Minibinder recognition of a Pontibacillus PilZ domain protein

The target is a PilZ domain-containing protein from Pontibacillus: MYYKRNEPFRYTFGTPISGVIQKAESEKEPHTYEAKILDLSQHGAKIEVVHTEKWDSDTPVLIQFTLLEEEFVANGIVKWHKLLGSTHLYGLDLETSEEWRKSLINTLKQVARNNL

The starting minibinder, which serves as the first template: SEEERRLAFKVSRIGVAALFNPRAYRNFREDVRKLSAEELRMALRKVRRLRRLLEKGRVSYRSEEDRRRKARRLEEMERTVKEVLREKGQ

Backbone model:
């Protein structure tokens, strides 16, 4: 059962954390946007972005965020999108290494303990 | 401030894009030559930060080969930013 307790740990933030997102591939100078990260797991993120673009499924992205003063950088792809007024909600699949996932999980566990 | 935030976004975009995208990496020298001395100093700090993050496992990669490639890219990017700073009479 050991791996089941270490399988995708999803954390939903009480207050969304700030991050930065941009397209990974662009014809021109891509814009960089602030993002609010609603939840995180080893392989995914749910985020909100207020911007005038619309990123469809399979759009490659780069995301950066900080948890407990530790920065994380990953690429990913948009899996789904929903528009709520002027706010775009994106579900992302993140391309991660085992080392990155271990670091994220350890940090998220610390976040969870601090929020008791 | 807002201006510091805008500069940080600009610099972060160039550095992170070059790390993950081969086309952006090939253009890196030309992209940083367009930066002011202030922006270049910010770029240098960001590249050094990314190097440390990669060593700490905070930058994702697809394989050990990709990790070594990213490490090499970051070393070359740092050297490039220093060279451009020197060219501007830093």
């Amino acid at each position: 059962m050991y791996y089941k307790r270490n399988e995708p740990f999803r954390y939903t933030f009480g207050t969304p954390i700030s991050g930065v997102i941009q397209k990974a591939e662009s014809e021109k100078e891509p814009h960089t946007y602030e993002a609010k990260i609603l939840d995180l797991s080893q392989h995914g993120a749910k985020i909100e972005v207020v911007h005038t673009e619309k990123w469809d499924s399979d759009t490659p992205v780069l995301i950066q965020f900080t948890l407990l003063e530790e920065e994380f950088v990953a690429n990913g792809i948009v899996k789904w999108h929903k528009l709520l007024g002027s706010t775009h909600l994106y579900g992302l699949d993140l391309e991660t290494s085992e080392e990155w996932r271990k670091s994220l999980i350890n940090t998220l566990k610390q976040v969870a303990r601090n929020n008791l | 401030s807002e201006e510091e935030r805008r500069l940080a976004f600009k610099v972060s975009r160039i550095g992170v894009a070059a790390l993950f995208n081969p086309r952006a990496y090939r253009n890196f020298r030309e992209d940083v030559r367009k930066l002011s001395a202030e922006e270049l100093r910010m770029a240098l700090r960001k590249v050094r930060r990314l190097r440390r993050l990669l060593e700490k496992g905070r930058v994702s990669y697809r394989s050990e080969e990709d990790r070594r490639r990213k490490a090499r890219r970051l070393e070359e990017m740092e050297r490039t930013v220093k060279e451009v700073l020197r060219e501007k009479g830093q």

All structures and mutational effects described here are computed predictions, not measurements.

The first mutant combines Phe9Tyr and Phe20Tyr in the binder's helix 1 with Leu50Arg in helix 3, and is predicted to bind far worse. In the template, Phe9 rests on target Val20 and Glu34, Phe20 covers target Leu62, Val73 and Asn75, and Leu50 grazes Val73. Added polarity may disturb this largely apolar packing, but the mutant cannot be placed reliably.

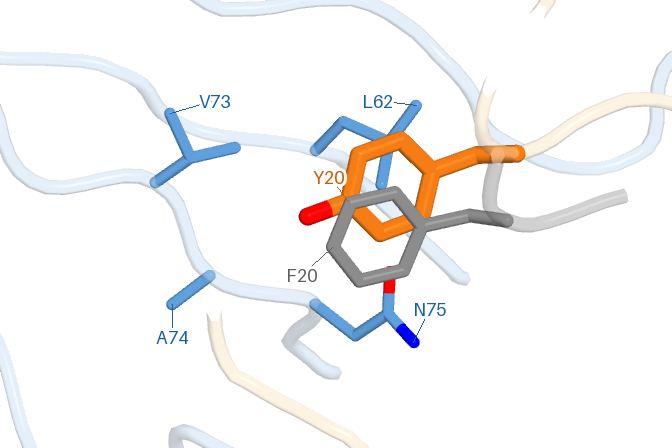
Phe20Tyr beside target Leu62, Val73 and Asn75, with the old side chain gray, the new one orange and target residues blue. The close-ups each come from a single predicted structure, whose polar contacts are dashed; some don't hold up in repeat predictions, and the text doesn't count them.

With Ser12Glu, Val16Glu, Leu53Arg and Arg62Ala, the modelled interface deteriorates sharply. In helix 1, Ser12 originally hydrogen-bonds to target Gln64, and Val16 lies against Leu62. Leu53 meets target Glu71, and loop residue Arg62 pairs with Glu95. No dependable pose emerges, though burying two carboxylates is plausibly costly.

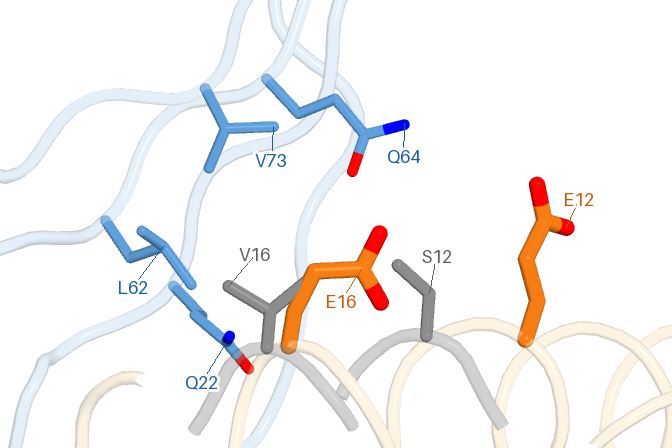
Val16Glu and Ser12Glu near target Leu62 and Gln64.

Ser12Arg, Arg13Ala, Asn21Gln and Arg62Tyr give a mutant far inferior by the score. Arg12 loses the hydrogen bond to target Gln64, and Tyr62 touches target Glu95 without replacing the salt bridge. New hydrogen bonds from Gln21 and the Ala13 backbone apparently cannot compensate.

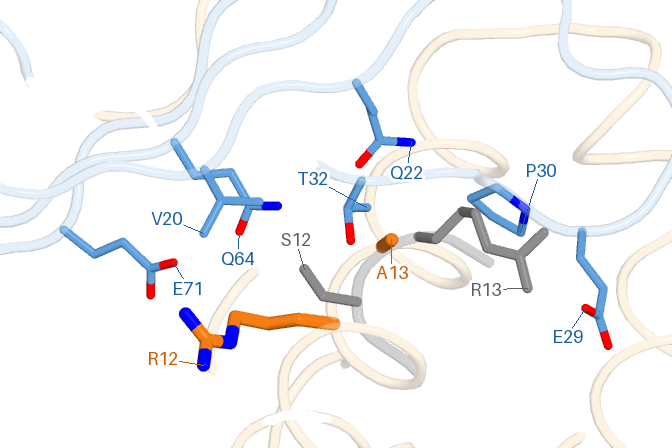
Arg13Ala and Ser12Arg with target Gln22, Thr32 and Gln64.

The mutant bearing Phe9Met, Arg26Glu, Leu53Ile and Ser60Phe is much less likely to bind, by the model. Loop residue 60 keeps its backbone bond to target Val73 but leaves Ala74 and Trp100, while binder Arg58, Tyr61 and Arg62 each lose packing. The ring may be too large for the serine's niche.

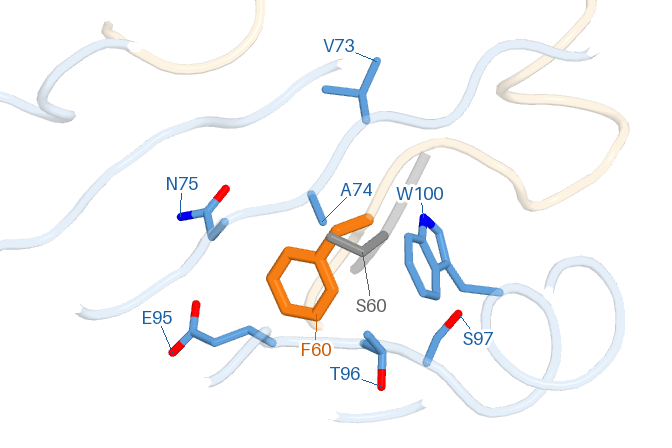
Ser60Phe among target Val73, Ala74 and Trp100.

Phe20Leu, with the loop mutations Gly57Pro and Tyr61Phe, is predicted to bind far worse. The mutations remove the ring covering target Leu62, restrict the loop backbone and delete the hydroxyl of Tyr61, a residue hydrogen-bonded to target Glu99. Any could matter, and the mutant's placement is too uncertain to say more.

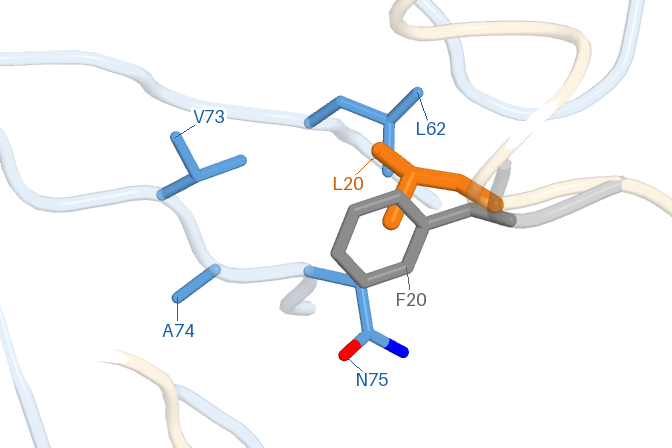
Phe20Leu, laid onto the template's pose, beside target Leu62, Val73 and Asn75.

Arg49Ser, Ser60Ala and Arg69Leu leave predicted binding about unchanged. Helix 3 gives up Arg49's salt bridge to target Glu71. Ala60 loses serine's hydrogen bond to the target Glu95 backbone but still fits against Ala74 and Trp100. Both polar links therefore seem dispensable; position 69, in helix 4, makes no lasting contact. The starting design remains the template.

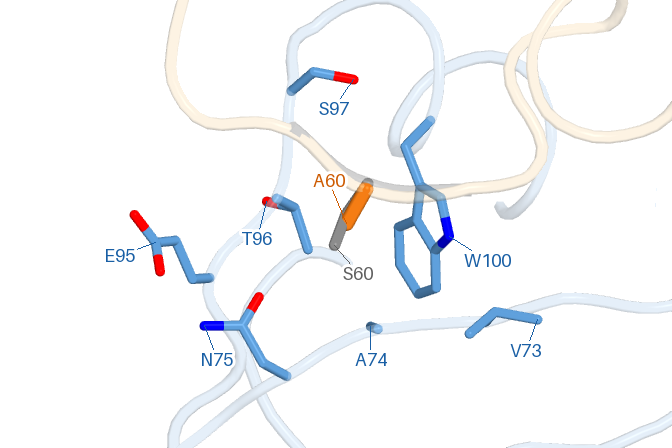
Ser60Ala with target Ala74, Glu95 and Trp100.

When Phe20Tyr, Asp31Trp, Leu35Phe and Ser60Ala are combined, the modelled interface improves. Tyr20 keeps the old ring's partners and adds target Ala74. Trp31 brings a broad ring from helix 2 against target Glu29, which binder Ile14 now also touches. Ala60 keeps its niche, and Phe35 stays off the target. The wider packing may explain the gain, though no mutation is isolated. This mutant becomes the template.

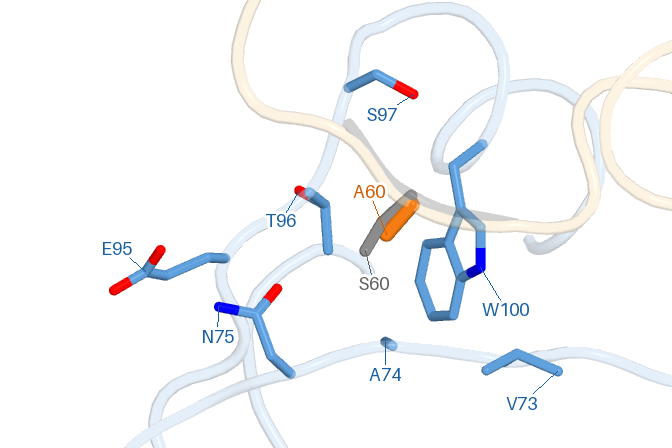
Ser60Ala beside target Val73, Ala74 and Trp100.

Phe9Arg alone is about equal by the score and is not retained. Packing against target Glu34 fades, with no salt bridge in its place, while binder Arg13 picks up target His31. An aromatic ring appears optional here.

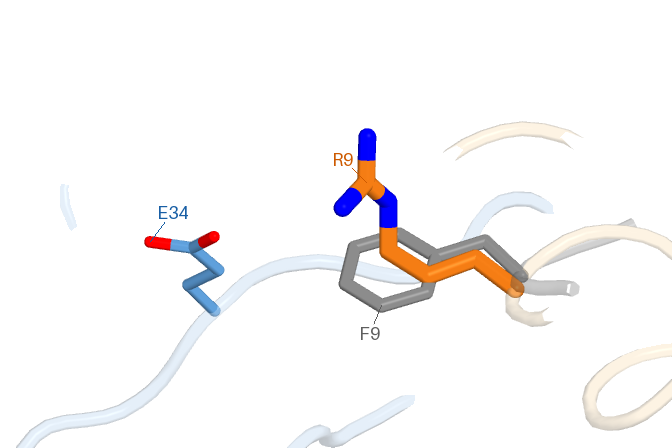
Phe9Arg next to target Glu34.

Leu53Asn, Glu55Asn, Arg58His and Tyr61Asp yield a mutant predicted to bind worse. His58 retains the loop's backbone bonds to target Val73 and Trp100 but loses the Glu70 salt bridge. Asp61 loses the hydrogen bond to target Glu99 and may repel it. New polar contacts, including one from Asn53 to target Glu71, seem insufficient.

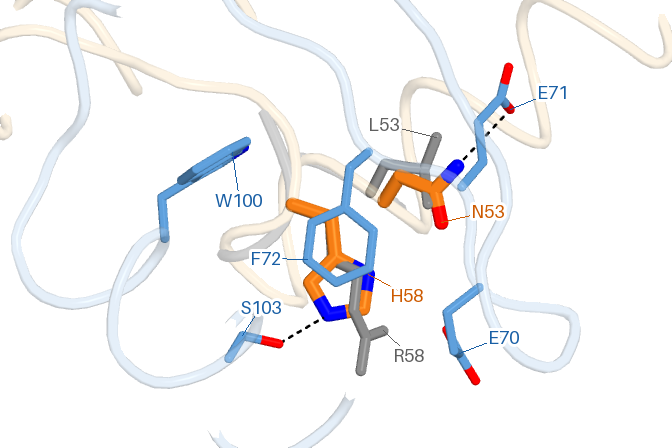
Arg58His and Leu53Asn with target Glu70, Glu71 and Phe72.

The modelled interface deteriorates greatly with Ser12Arg, Val16Ala and Asn21Leu. Ala16 scarcely reaches target Leu62 and Gln64, and Gln64 loses its hydrogen bonds from binder positions 12 and 46. Leu21's packing on target Ala24 is probably a poor exchange for that close fit.

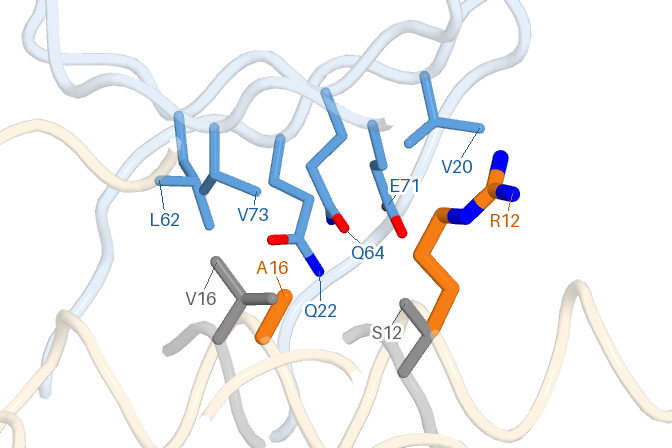
Val16Ala and Ser12Arg near target Val20, Leu62 and Gln64.

Asn21Phe, Arg23Asn and Tyr61Arg make binding much less likely, by the model. In the template, Arg23 of helix 2 pairs with target Glu27, while Tyr61 engages target Ser97 and Glu99. Both sites are altered, but without a trustworthy pose the cause stays open.

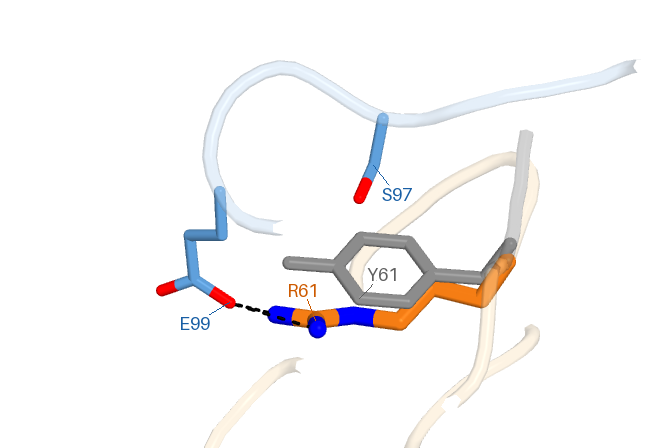
Tyr61Arg beside target Ser97 and Glu99.

The Glu55Gly, Ala60Gln and Tyr61Asp mutant is far inferior by the score and has no well-defined pose. Glutamine may crowd alanine's place against target Ala74 and Trp100, while aspartate would put negative charge near target Glu99.

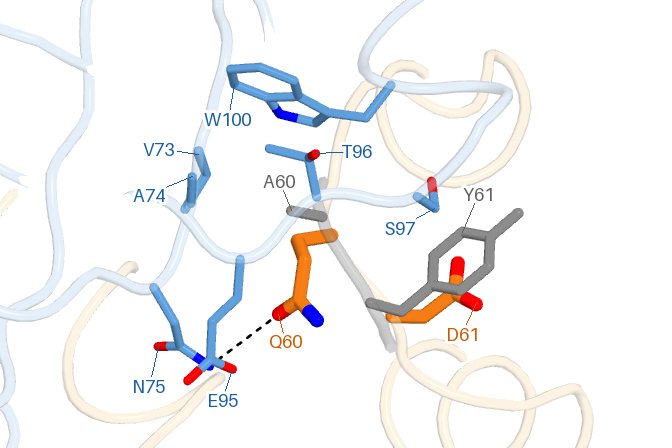
Ala60Gln and Tyr61Asp with target Ala74, Ser97 and Trp100.

Together, Arg13Lys, Gly57Arg, Arg58Asn and Tyr61Ser make predicted binding far worse. Lys13 preserves a salt bridge to target Glu29, and Arg57 leans on target Glu99. Asn58, however, trades its salt bridge with target Glu70 for hydrogen bonds, and Ser61 loses tyrosine's hold on Ser97 and Glu99. Short polar side chains seem poor substitutes at these two loop positions.

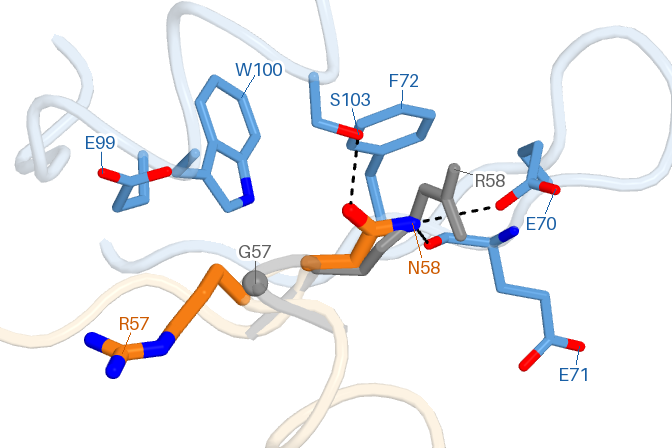
Arg58Asn and Gly57Arg near target Glu70, Glu99 and Trp100.

Lys10Arg, Tyr20Phe and Asn21Gly produce a mutant that is inferior by the score. Phe20 gains target Ala24 but loses Val73 and Ala74, while neither Arg10 nor Gly21 holds a contact. This suggests that the tyrosine hydroxyl helps seat the ring, although glycine's flexibility could also contribute.

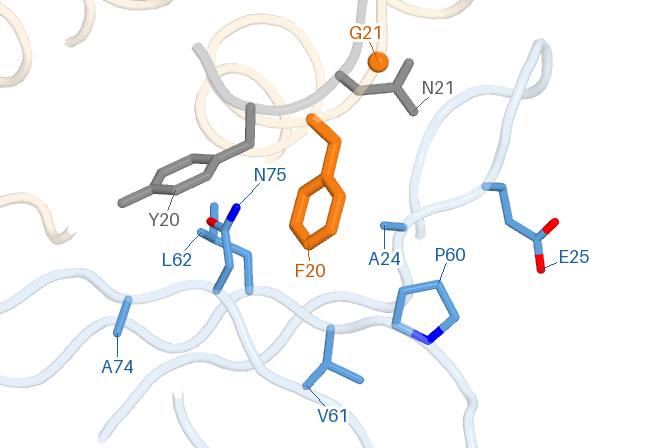
Tyr20Phe and Asn21Gly with target Ala24, Leu62 and Ala74.

With Asn21Gly, Lys46Leu and Tyr61Phe, the modelled interface deteriorates severely. In helix 3, Leu46 cannot reproduce lysine's bonds to target Gln64 and Glu71, and binder Ser12 also releases Gln64. Phe61 still lies on target Ser97 but no longer bonds to it or to Glu99. The loss of polar links at both sites is the likely cost.

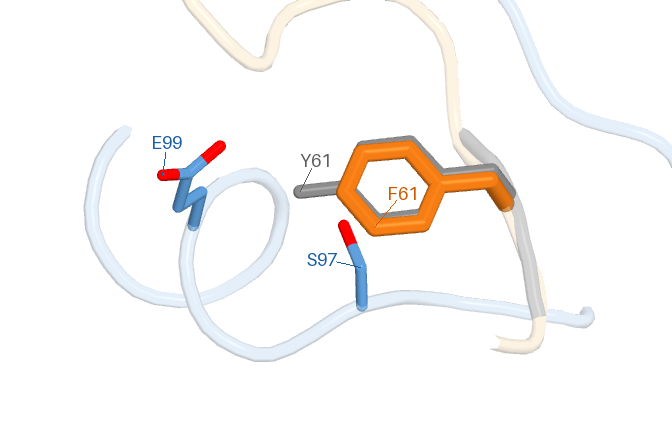
Tyr61Phe beside target Ser97 and Glu99.

The single mutant Arg13His is predicted to bind better. Histidine replaces the salt bridge to target Glu29 with a hydrogen bond and packing, and keeps Pro30 and Thr32. Binder Phe9 and Val16 gain target Tyr33 and Val73, respectively, although Arg23 loses its salt bridge. A more compact residue may let helix 1 settle better. His13 enters the template.

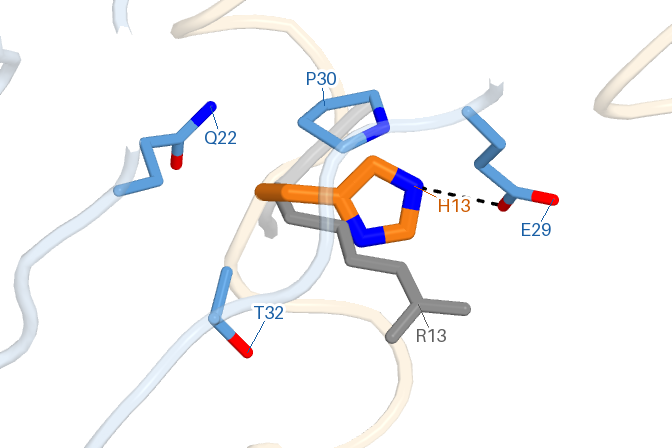
Arg13His among target Gln22, Glu29, Pro30 and Thr32.

A mutant with Ser12Pro, Arg58Asn and Tyr61Ala is less likely to bind, by the model. Pro12 abandons target Gln64 and may distort helix 1, where His13 loses target Glu29. In the loop, Asn58 forfeits the salt bridge to target Glu70, and Ala61 the hydrogen bond to Glu99.

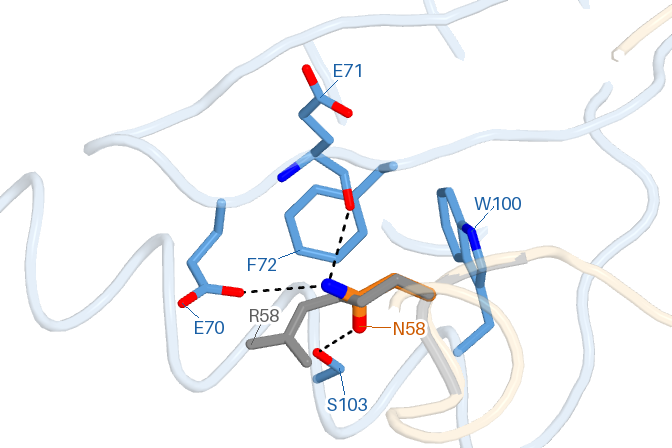
Arg58Asn with target Glu70, Phe72 and Ser103.

His13Arg, Tyr20Phe and Ala60Phe are together far inferior by the score. Two mutations restore starting residues, and helix 1 loses its recent packing on target Tyr33 and Val73. Phe60 again leaves target Ala74 and Trp100, consistent with a size limit there.

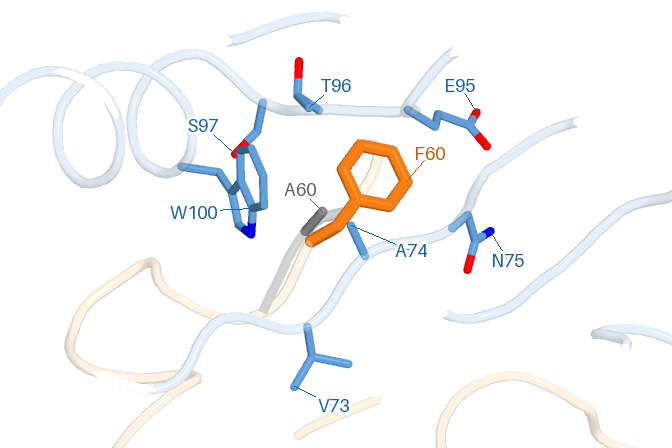
Ala60Phe near target Ala74, Glu95 and Trp100.

With His13Ala, Asn21Gln and Glu30Arg, the modelled interface improves, and all three are kept. Ala13 nestles against target Pro30 and Thr32, its backbone bonding to Gln22. Gln21 touches target Ala24, while binder Arg30 has no persistent partner. Binder Ile14 gains target Pro30, and Arg5 pairs with target Glu34. Ala13 and Gln21 also occur in the third mutant, so its decline probably reflects Arg12, Tyr62 or the different template.

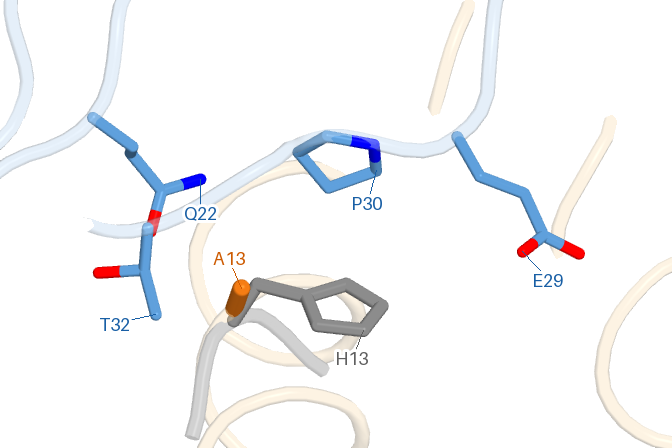
His13Ala with target Gln22, Pro30 and Thr32.

This last mutant is the best overall and is predicted to bind far better than the start. It carries Arg13Ala, Phe20Tyr, Asn21Gln, Glu30Arg, Asp31Trp, Leu35Phe and Ser60Ala: SEEERRLAFKVSAIGVAALYQPRAYRNFRRWVRKFSAEELRMALRKVRRLRRLLEKGRVAYRSEEDRRRKARRLEEMERTVKEVLREKGQ

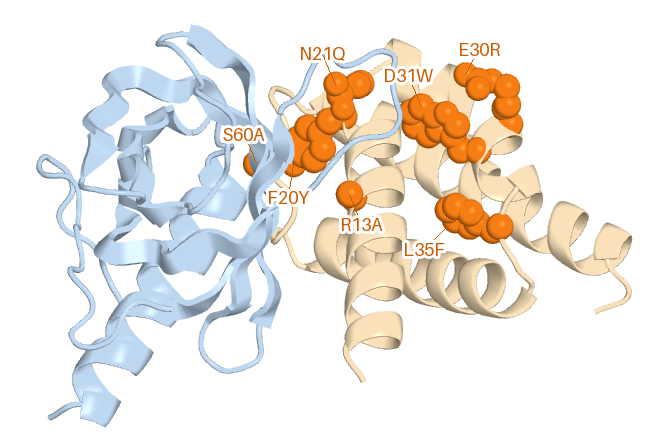
The final complex, with the target pale blue, the binder pale orange and side chains that differ from the start as orange spheres.

The predictions favor a binder that holds this target mainly through helix 1 and the loop at 58–62, though most preferences are inferred from combined mutations. On the helix, they favor a small polar Ser12 that joins Lys46 in bonding to target Gln64, an apolar Val16 against target Leu62, and Tyr20 across target residues 73–75, where it finally also hydrogen-bonds to the Val73 backbone. Histidine or alanine suits position 13 better than arginine, with Ile14 and Trp31 covering the target loop around Glu29 and Pro30.

In the binder's loop, the favored arrangement pairs the backbones of residues 58 and 60 with target Val73. Arg58 supplies a long cation for target Glu70, alanine or serine at 60 fits against target Ala74 and Trp100, and Tyr61 offers a ring and hydroxyl to target Ser97 and Glu99. Binder Phe9 and Arg49 appear more tolerant of change. The predictions argue against charge or proline at 12, shrinking or charging 16, bulk at 60, and replacing Arg58 or Tyr61.